Engineer: The binder covers a surface of strands and adjoining loops on 3-hydroxyacyl-CoA dehydrogenase from Actinophytocola, possibly just one domain of it.

The target sequence is MSVPLHFEPDERGVALCALPDYEPSHDGEPLRRWSSLRPPGGPQLTLVAPPPECAASVTPETLWRLVLHVLEVLDGRRPVGQLRTLLTDSAYEALLTRLRVVPPGRQHRLRRLHTCYPDAHVVELSAVIDVTAGPPHPPRVHAAAIRMEQVHDRWRLAVLRVL

The starting minibinder is GAKERLEKLESYGSGEISGSEIIEVLEFYIEELEEAIEEEEDEEKLALLKALLYMVKRLLKVFKKNPNKIYPKDGVEKVIKKLRFMDYLIDNV

The two are predicted to dock like this:
């Protein structure tokens, strides 16, 4: 009768705005039992001790670096094929489609990254991105919605939408 | 608003809940996010709101595939958790 689909709490996946270049958060990943007791003081990143199975593969540092690689591809500084194994087929196609419409000369700089761990096999990311075209154009702020999924012990970027 | 509807969804103890009830909550969140986006002046918060709107719209699409399906409340815990995280981000960024 009941299907226990219980995941550890979300309140521990609080996004922290600690640094301009890096802002990871760890929410209450339900299966990792998570991460409930963050120091509340100044925004600081803490990994609350029970969600071990997500932390090593999708640490804040690795997620930040992955997003930087995506932005480097959008800037034309990194070949898109280098990310092929890190993306699902649908996310790779979305990236290719975005590349067709990004005007040349754009530069994307990651300002902040917010993360949510809704379960042990999923990370949702909201990236705040500064996009510049060079003078005379002012910088613009964009967002990206990103989802990471773990399938068969392999994390891949499954959703990428630059907004 | 959307927070009150989330609280209503959370108040369904171990009873059944339909996909249409979940859809109603998600649609209210979308309306509130769209209104907040029109009114927000801070560039960073605006970008976050747009990302959250996109995420809720994706979730809505999942439930709209079978709106008459009946779920135990525990089966929608991922939705509830994600909505609580969104509320936290909106209130604290």
């Amino acid at each position: 009768m009941s299907v226990p689909l219980h995941f550890e709490p979300d309140e521990r996946g609080v996004a922290l705005c600690a640094l301009p270049d890096y802002e990871p958060s760890h929410d209450g990943e339900p299966l990792r039992r998570w991460s409930s007791l963050r120091p509340p003081g100044g925004p600081q990143l803490t990994l609350v001790a029970p969600p071990p199975e997500c932390a090593a593969s999708v640490t804040p540092e690795t997620l930040w670096r992955l997003v930087l690689h995506v932005l480097e591809v959008l800037d034309g500084r990194r070949p898109v094929g280098q990310l092929r194994t890190l993306l699902t087929d649908s996310a790779y196609e979305a990236l290719l489609t975005r590349l067709r419409v990004v005007p040349p000369g754009r530069q994307h700089r990651l300002r902040r990254l917010h993360t949510c761990y809704p379960d042990a096999h999923v990370v949702e990311l909201s990236a705040v991105i500064d996009v510049t075209a060079g003078p005379p154009h002012p910088p613009r702020v964009h967002a990206a919605a990103i989802r990471m999924e773990q399938v068969h012990d392999r994390w891949r970027l499954a959703v990428l939408r630059v907004l | 608003g959307a927070k009150e509807r989330l609280e209503k969804l959370e108040s369904y103890g171990s009873g059944e809940i339909s996909g249409s009830e979940i859809i109603e909550v998600l649609e209210f969140y979308i309306e509130e996010l769209e209104e907040a986006i029109e009114e927000e002046e801070d560039e960073e918060k605006l970008a976050l709101l747009k990302a959250l709107l996109y995420m809720v719209k994706r979730l809505l699409k999942v439930f709209k595939k079978n709106p008459n399906k009946i779920y135990p409340k525990d089966g929608v815990e991922k939705v509830i958790k994600k909505l609580r995280f969104m509320d936290y981000l909106i209130d604290n960024v």

How do they meet?

Analyst: The binder's helix 3 lies across the strands, while helix 4 reaches the loop holding the target's Pro118 and Asp119. All structures and binding changes here are computed predictions, not measurements. Each round is compared with the reference, the best design so far.

Engineer: The first round mutates the binder's tyrosine 54 to phenylalanine. What happens?

Analyst: It is predicted to be neutral. The pose differs, but either ring on helix 3 rests against the target's Ala145, Val159, Arg161 and Leu163, so the hydroxyl seems dispensable. Tyrosine stays.

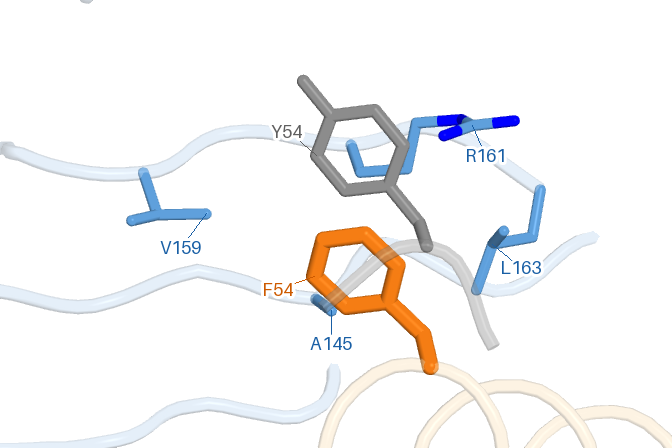
Tyrosine 54 to phenylalanine beside the target's Ala145, Val159, Arg161 and Leu163, with the old side chain gray, the new one orange and target residues blue. These views use one predicted model apiece and draw its polar contacts as dashes; only those that persist from model to model count as bonds in the text.

Engineer: What about alanine 47 to lysine, on the same helix?

Analyst: That is predicted to diminish binding. Ala47 sits against the target's Ala143, and the lysine variant has no reliable placement. A long, charged side chain probably doesn't fit so close to the strand.

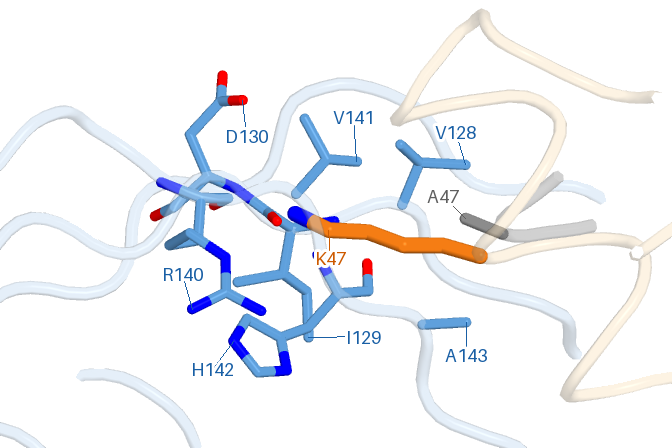
Alanine 47 to lysine, overlaid on the earlier pose near the target's Val141, His142 and Ala143.

Engineer: And glutamate 44 to methionine with leucine 48 to methionine?

Analyst: The pair is predicted to be deleterious. In helix 3, Glu44 forms a salt bridge with the target's Arg112 and touches Val128, while Leu48 meets His114. The variant's position is uncertain. Methionine cannot replace the salt bridge, but either mutation could be responsible.

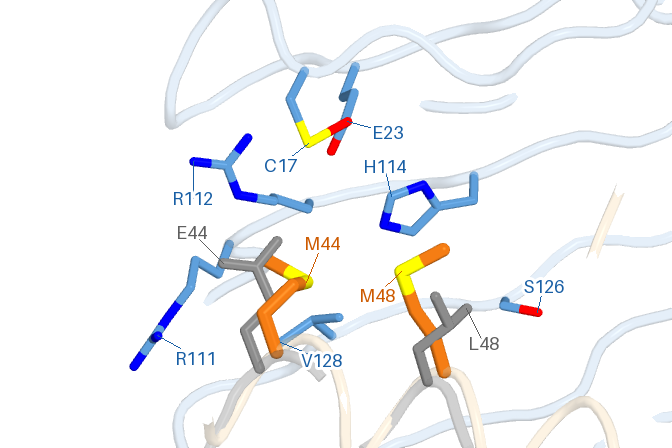
Glutamate 44 and leucine 48 to methionine, overlaid on the earlier pose near the target's Arg112, His114 and Val128.

Engineer: How about methionine 55 to leucine with phenylalanine 85 to histidine?

Analyst: Together they are predicted to diminish binding. Met55 in helix 3 contacts the target's Ala145, and Phe85 in helix 4 lies on Thr115 and Cys116. One side chain becomes branched and the other more polar, but with no dependable pose, their effects can't be separated.

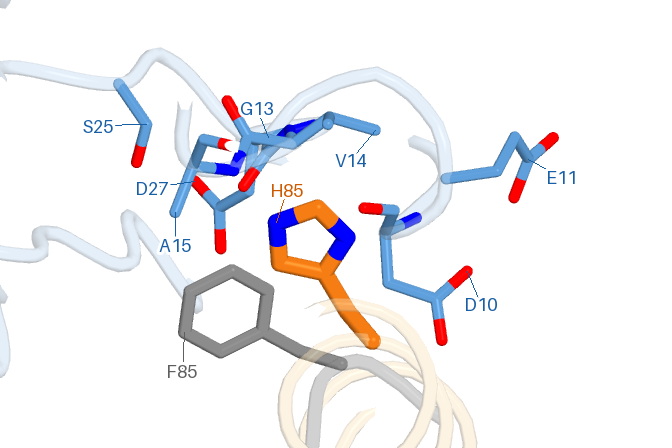
Phenylalanine 85 to histidine, overlaid on the earlier pose near the target's Asp10, Glu11 and Val14.

Engineer: What does glutamate 44 to glutamine do?

Analyst: It is predicted to be deleterious, and no convincing pose emerges. Glutamine keeps roughly the same shape without the charge that pairs with the target's Arg112. Since methionine is also uncharged, both results suggest this position needs an acid.

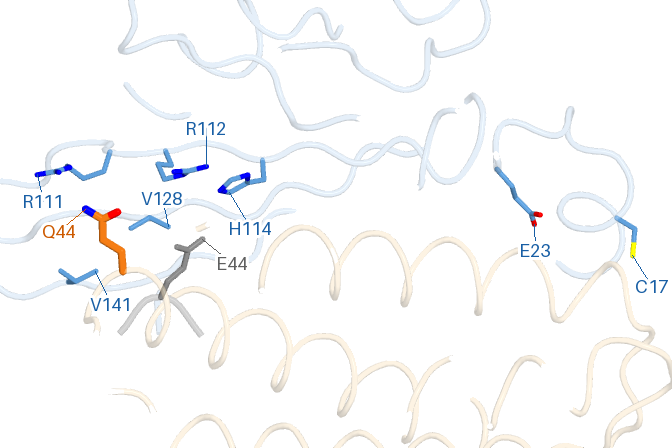
Glutamate 44 to glutamine near the target's Arg111, Arg112 and Val128.

Engineer: And valine 76 to isoleucine, in helix 4?

Analyst: The predicted effect is neutral. The pose shifts, but neither side chain touches the target consistently, so the extra carbon seems to add little. The starting design remains the reference.

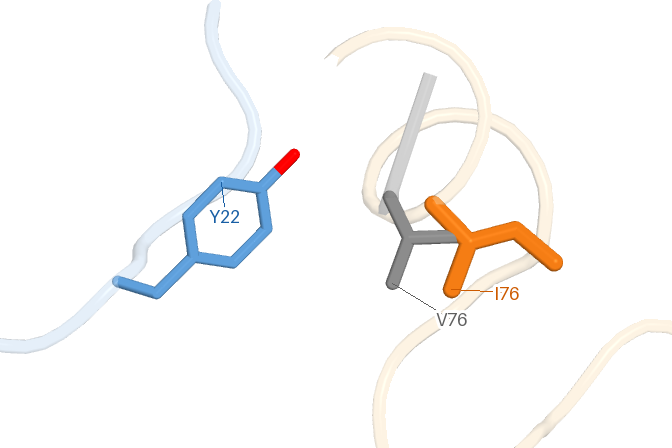
Valine 76 to isoleucine, with the old binder overlaid on the new pose, near the target's Tyr22.

Engineer: What about lysine 82 to isoleucine, further along that helix?

Analyst: This is predicted to boost binding greatly. Lys82 makes a salt bridge with the target's Glu124 but also sits near the positive Arg147. Isoleucine gives up both and settles against Pro118 as the binder shifts, while the binder's Tyr54 loses touch with Val159. Nonpolar packing and relief from repulsion plausibly outweigh the lost bridge. This becomes the reference.

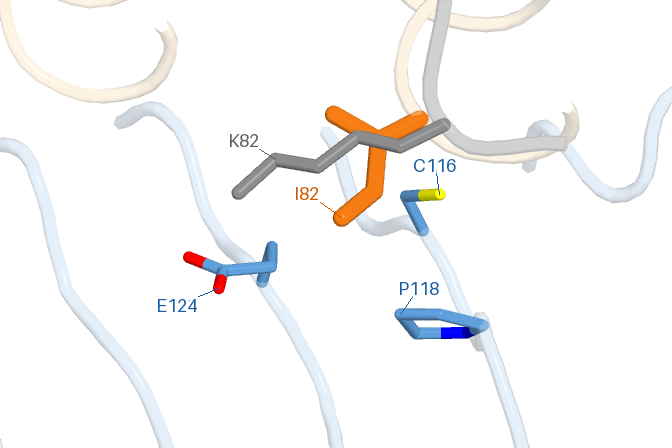
Lysine 82 to isoleucine beside the target's Cys116, Pro118 and Glu124.

Engineer: How does glutamate 43 to isoleucine fare?

Analyst: It is predicted to be deleterious. Both side chains reach from helix 3 to the target's Val141, although the pose moves. The contacts don't explain the loss.

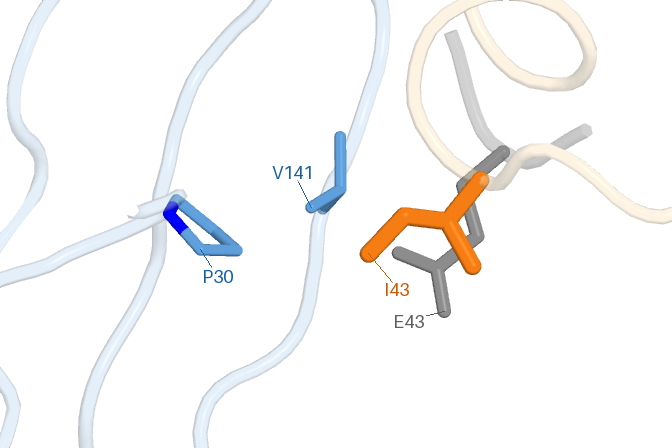
Glutamate 43 to isoleucine near the target's Pro30 and Val141.

Engineer: And alanine 47 to glutamate?

Analyst: Binding is predicted to diminish sharply. In the reference, Ala47 nestles against the target's His142 and Ala143, whereas the variant cannot be placed with confidence. With both charges disfavored, the likely problem is too little room, or the cost of burying a charge.

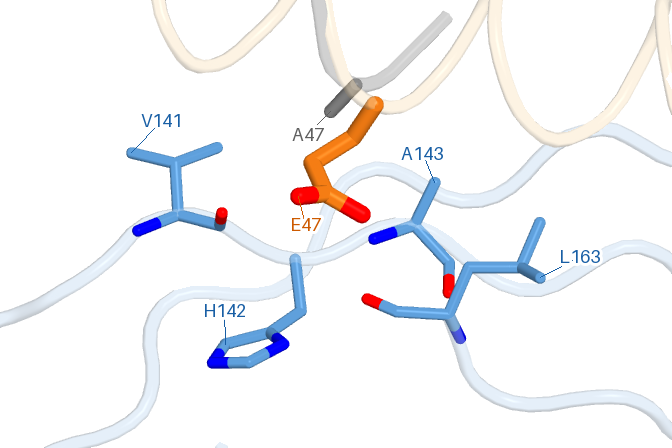
Alanine 47 to glutamate, overlaid on the earlier pose near the target's Val141, His142 and Ala143.

Engineer: What happens with arginine 58 to alanine?

Analyst: It is predicted to be strongly deleterious. From helix 3, Arg58 forms a salt bridge with the target's Glu124 and leans on Val159, despite lying near Arg147. Alanine is too short for either contact, and the pose becomes unreliable. Here those contacts seem worth more than the repulsion costs.

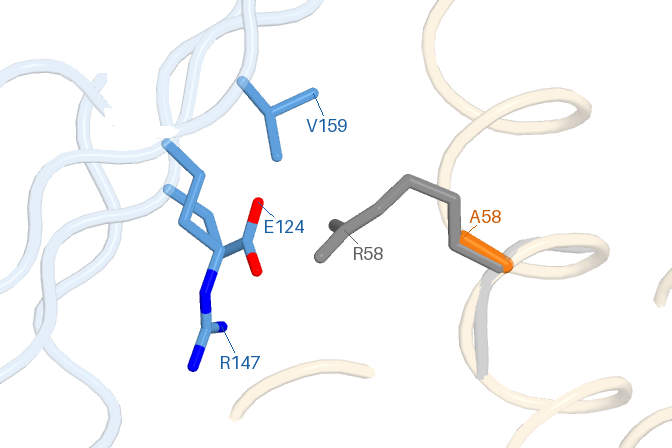
Arginine 58 to alanine, overlaid on the earlier pose near the target's Glu124, Arg147 and Val159.

Engineer: And aspartate 87 to tryptophan, in helix 4?

Analyst: The mutation is predicted to diminish binding. Neither residue makes lasting contact with the target, yet the binder moves. Its Tyr54 regains Val159, while Lys78 and Lys81 lose their packing against the target's Asp119 and Pro118, respectively. The harm may be indirect, through a looser hold on that loop.

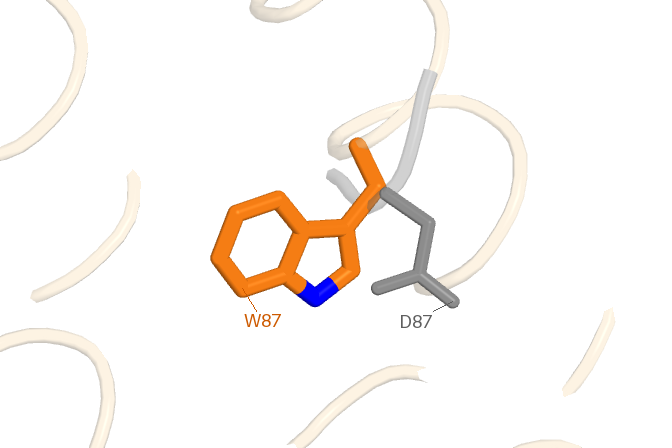
Aspartate 87 to tryptophan, with the old binder overlaid on the new pose and no target residue close enough to draw.

Engineer: What about phenylalanine 85 to glycine?

Analyst: That is predicted to be deleterious. The ring covers the target's His114, Thr115 and Cys116, whereas glycine only grazes Cys116 in a shifted pose. Removing the side chain probably leaves a gap, and glycine may also loosen helix 4.

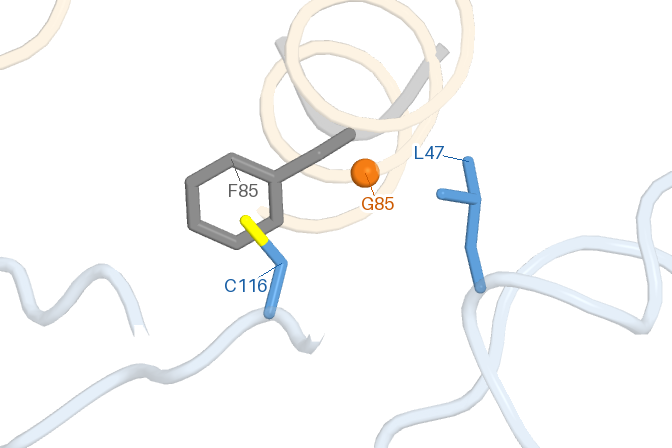
Phenylalanine 85 to glycine, with the old binder overlaid on the new pose, near the target's Leu47 and Cys116.

Engineer: And phenylalanine 85 to histidine by itself?

Analyst: It is predicted to be beneficial. The pose adjusts, and histidine packs against just Cys116 of the target's His114 to Cys116 stretch. Reduced packing doesn't explain the gain, but a ring that can hydrogen bond may suit an exposed strand backbone. The earlier loss with histidine included leucine 55 and lacked Ile82, so context may matter. This is the new reference.

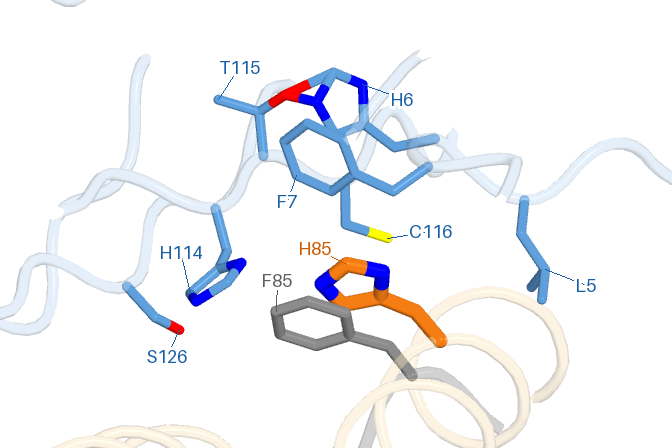
Phenylalanine 85 to histidine beside the target's His114, Thr115 and Cys116.

Engineer: How about lysine 78 to leucine with valine 93 to leucine?

Analyst: The combination is predicted to diminish binding. As the pose shifts, position 78 in helix 4 trades its salt bridge with the target's Asp119 for nonpolar contact with Pro118 and Val122. Position 93, at the binder's tail, loses a faint contact with His114. The lost bridge is a plausible cause, though neither mutation is isolated.

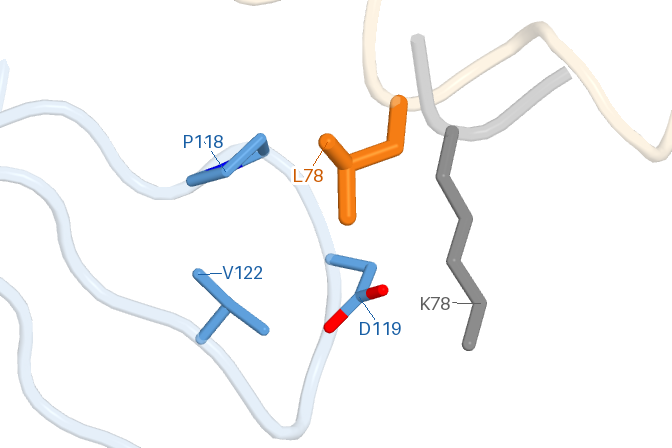
Lysine 78 to leucine beside the target's Pro118, Asp119 and Val122.

Engineer: And tyrosine 54 to phenylalanine with methionine 55 to arginine?

Analyst: This pair is predicted to boost binding. In the reference, Met55 rests on the target's Leu125 and Ser126. Arginine instead forms a salt bridge with Glu124 and hydrogen bonds to Ser126 and the backbone of Leu125. With the pose shifted, Phe54 keeps Ala145 and Arg161 and exchanges Leu163 for Val159, while the binder's Lys78 gains contact with Pro118. Arginine's polar contacts could explain the improvement, but phenylalanine's earlier neutral result comes from another background, so the credit stays with the pair. Both are kept.

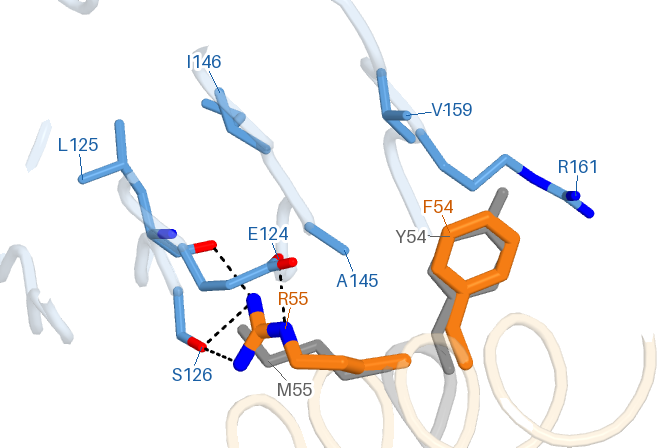
Methionine 55 to arginine and tyrosine 54 to phenylalanine beside the target's Glu124, Leu125, Ser126, Ala145, Val159 and Arg161.

Engineer: Which design comes out best overall?

Analyst: That last one, which carries Phe54, Arg55, Ile82 and His85 and is predicted to bind far better than the start. Its interface is modelled with confidence, and includes a hydrogen bond from His85 to the backbone of the target's Thr115.

Its sequence is GAKERLEKLESYGSGEISGSEIIEVLEFYIEELEEAIEEEEDEEKLALLKALLFRVKRLLKVFKKNPNKIYPKDGVEKVIKILRHMDYLIDNV

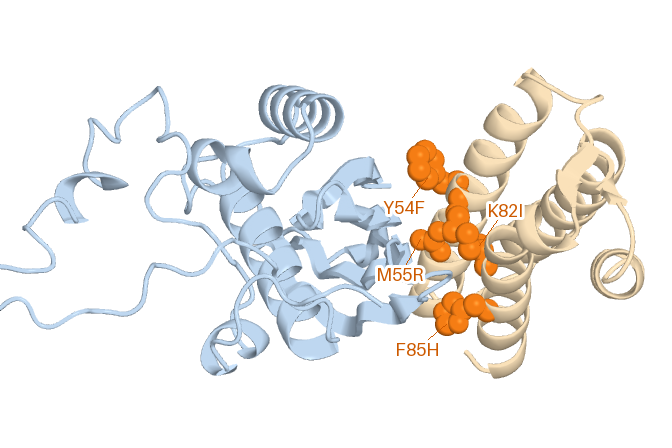
The final complex, with the target pale blue, the binder pale orange and side chains that differ from the start as orange spheres.

Engineer: So what does this target want from a binder?

Analyst: On helix 3, the predictions favor an acid at 44 facing the target's Arg111 and Arg112, a small residue at 47 against His142 and Ala143, and glutamate over isoleucine at 43. They favor Phe54 over the target's Ala145 and Val159, paired with Arg55 reaching Glu124. Arg58 is worth keeping against Val159, although its own salt bridge is absent from the final model.

On helix 4, they favor a nonpolar residue at 82 beside the target's Pro118, histidine at 85 along Thr115 and Cys116, and, less certainly, lysine at 78 for Asp119. They argue against neutralizing 44, placing long charged side chains at 47, stripping the side chain from 58 or 85, and putting tryptophan at 87, even though it lies off the interface.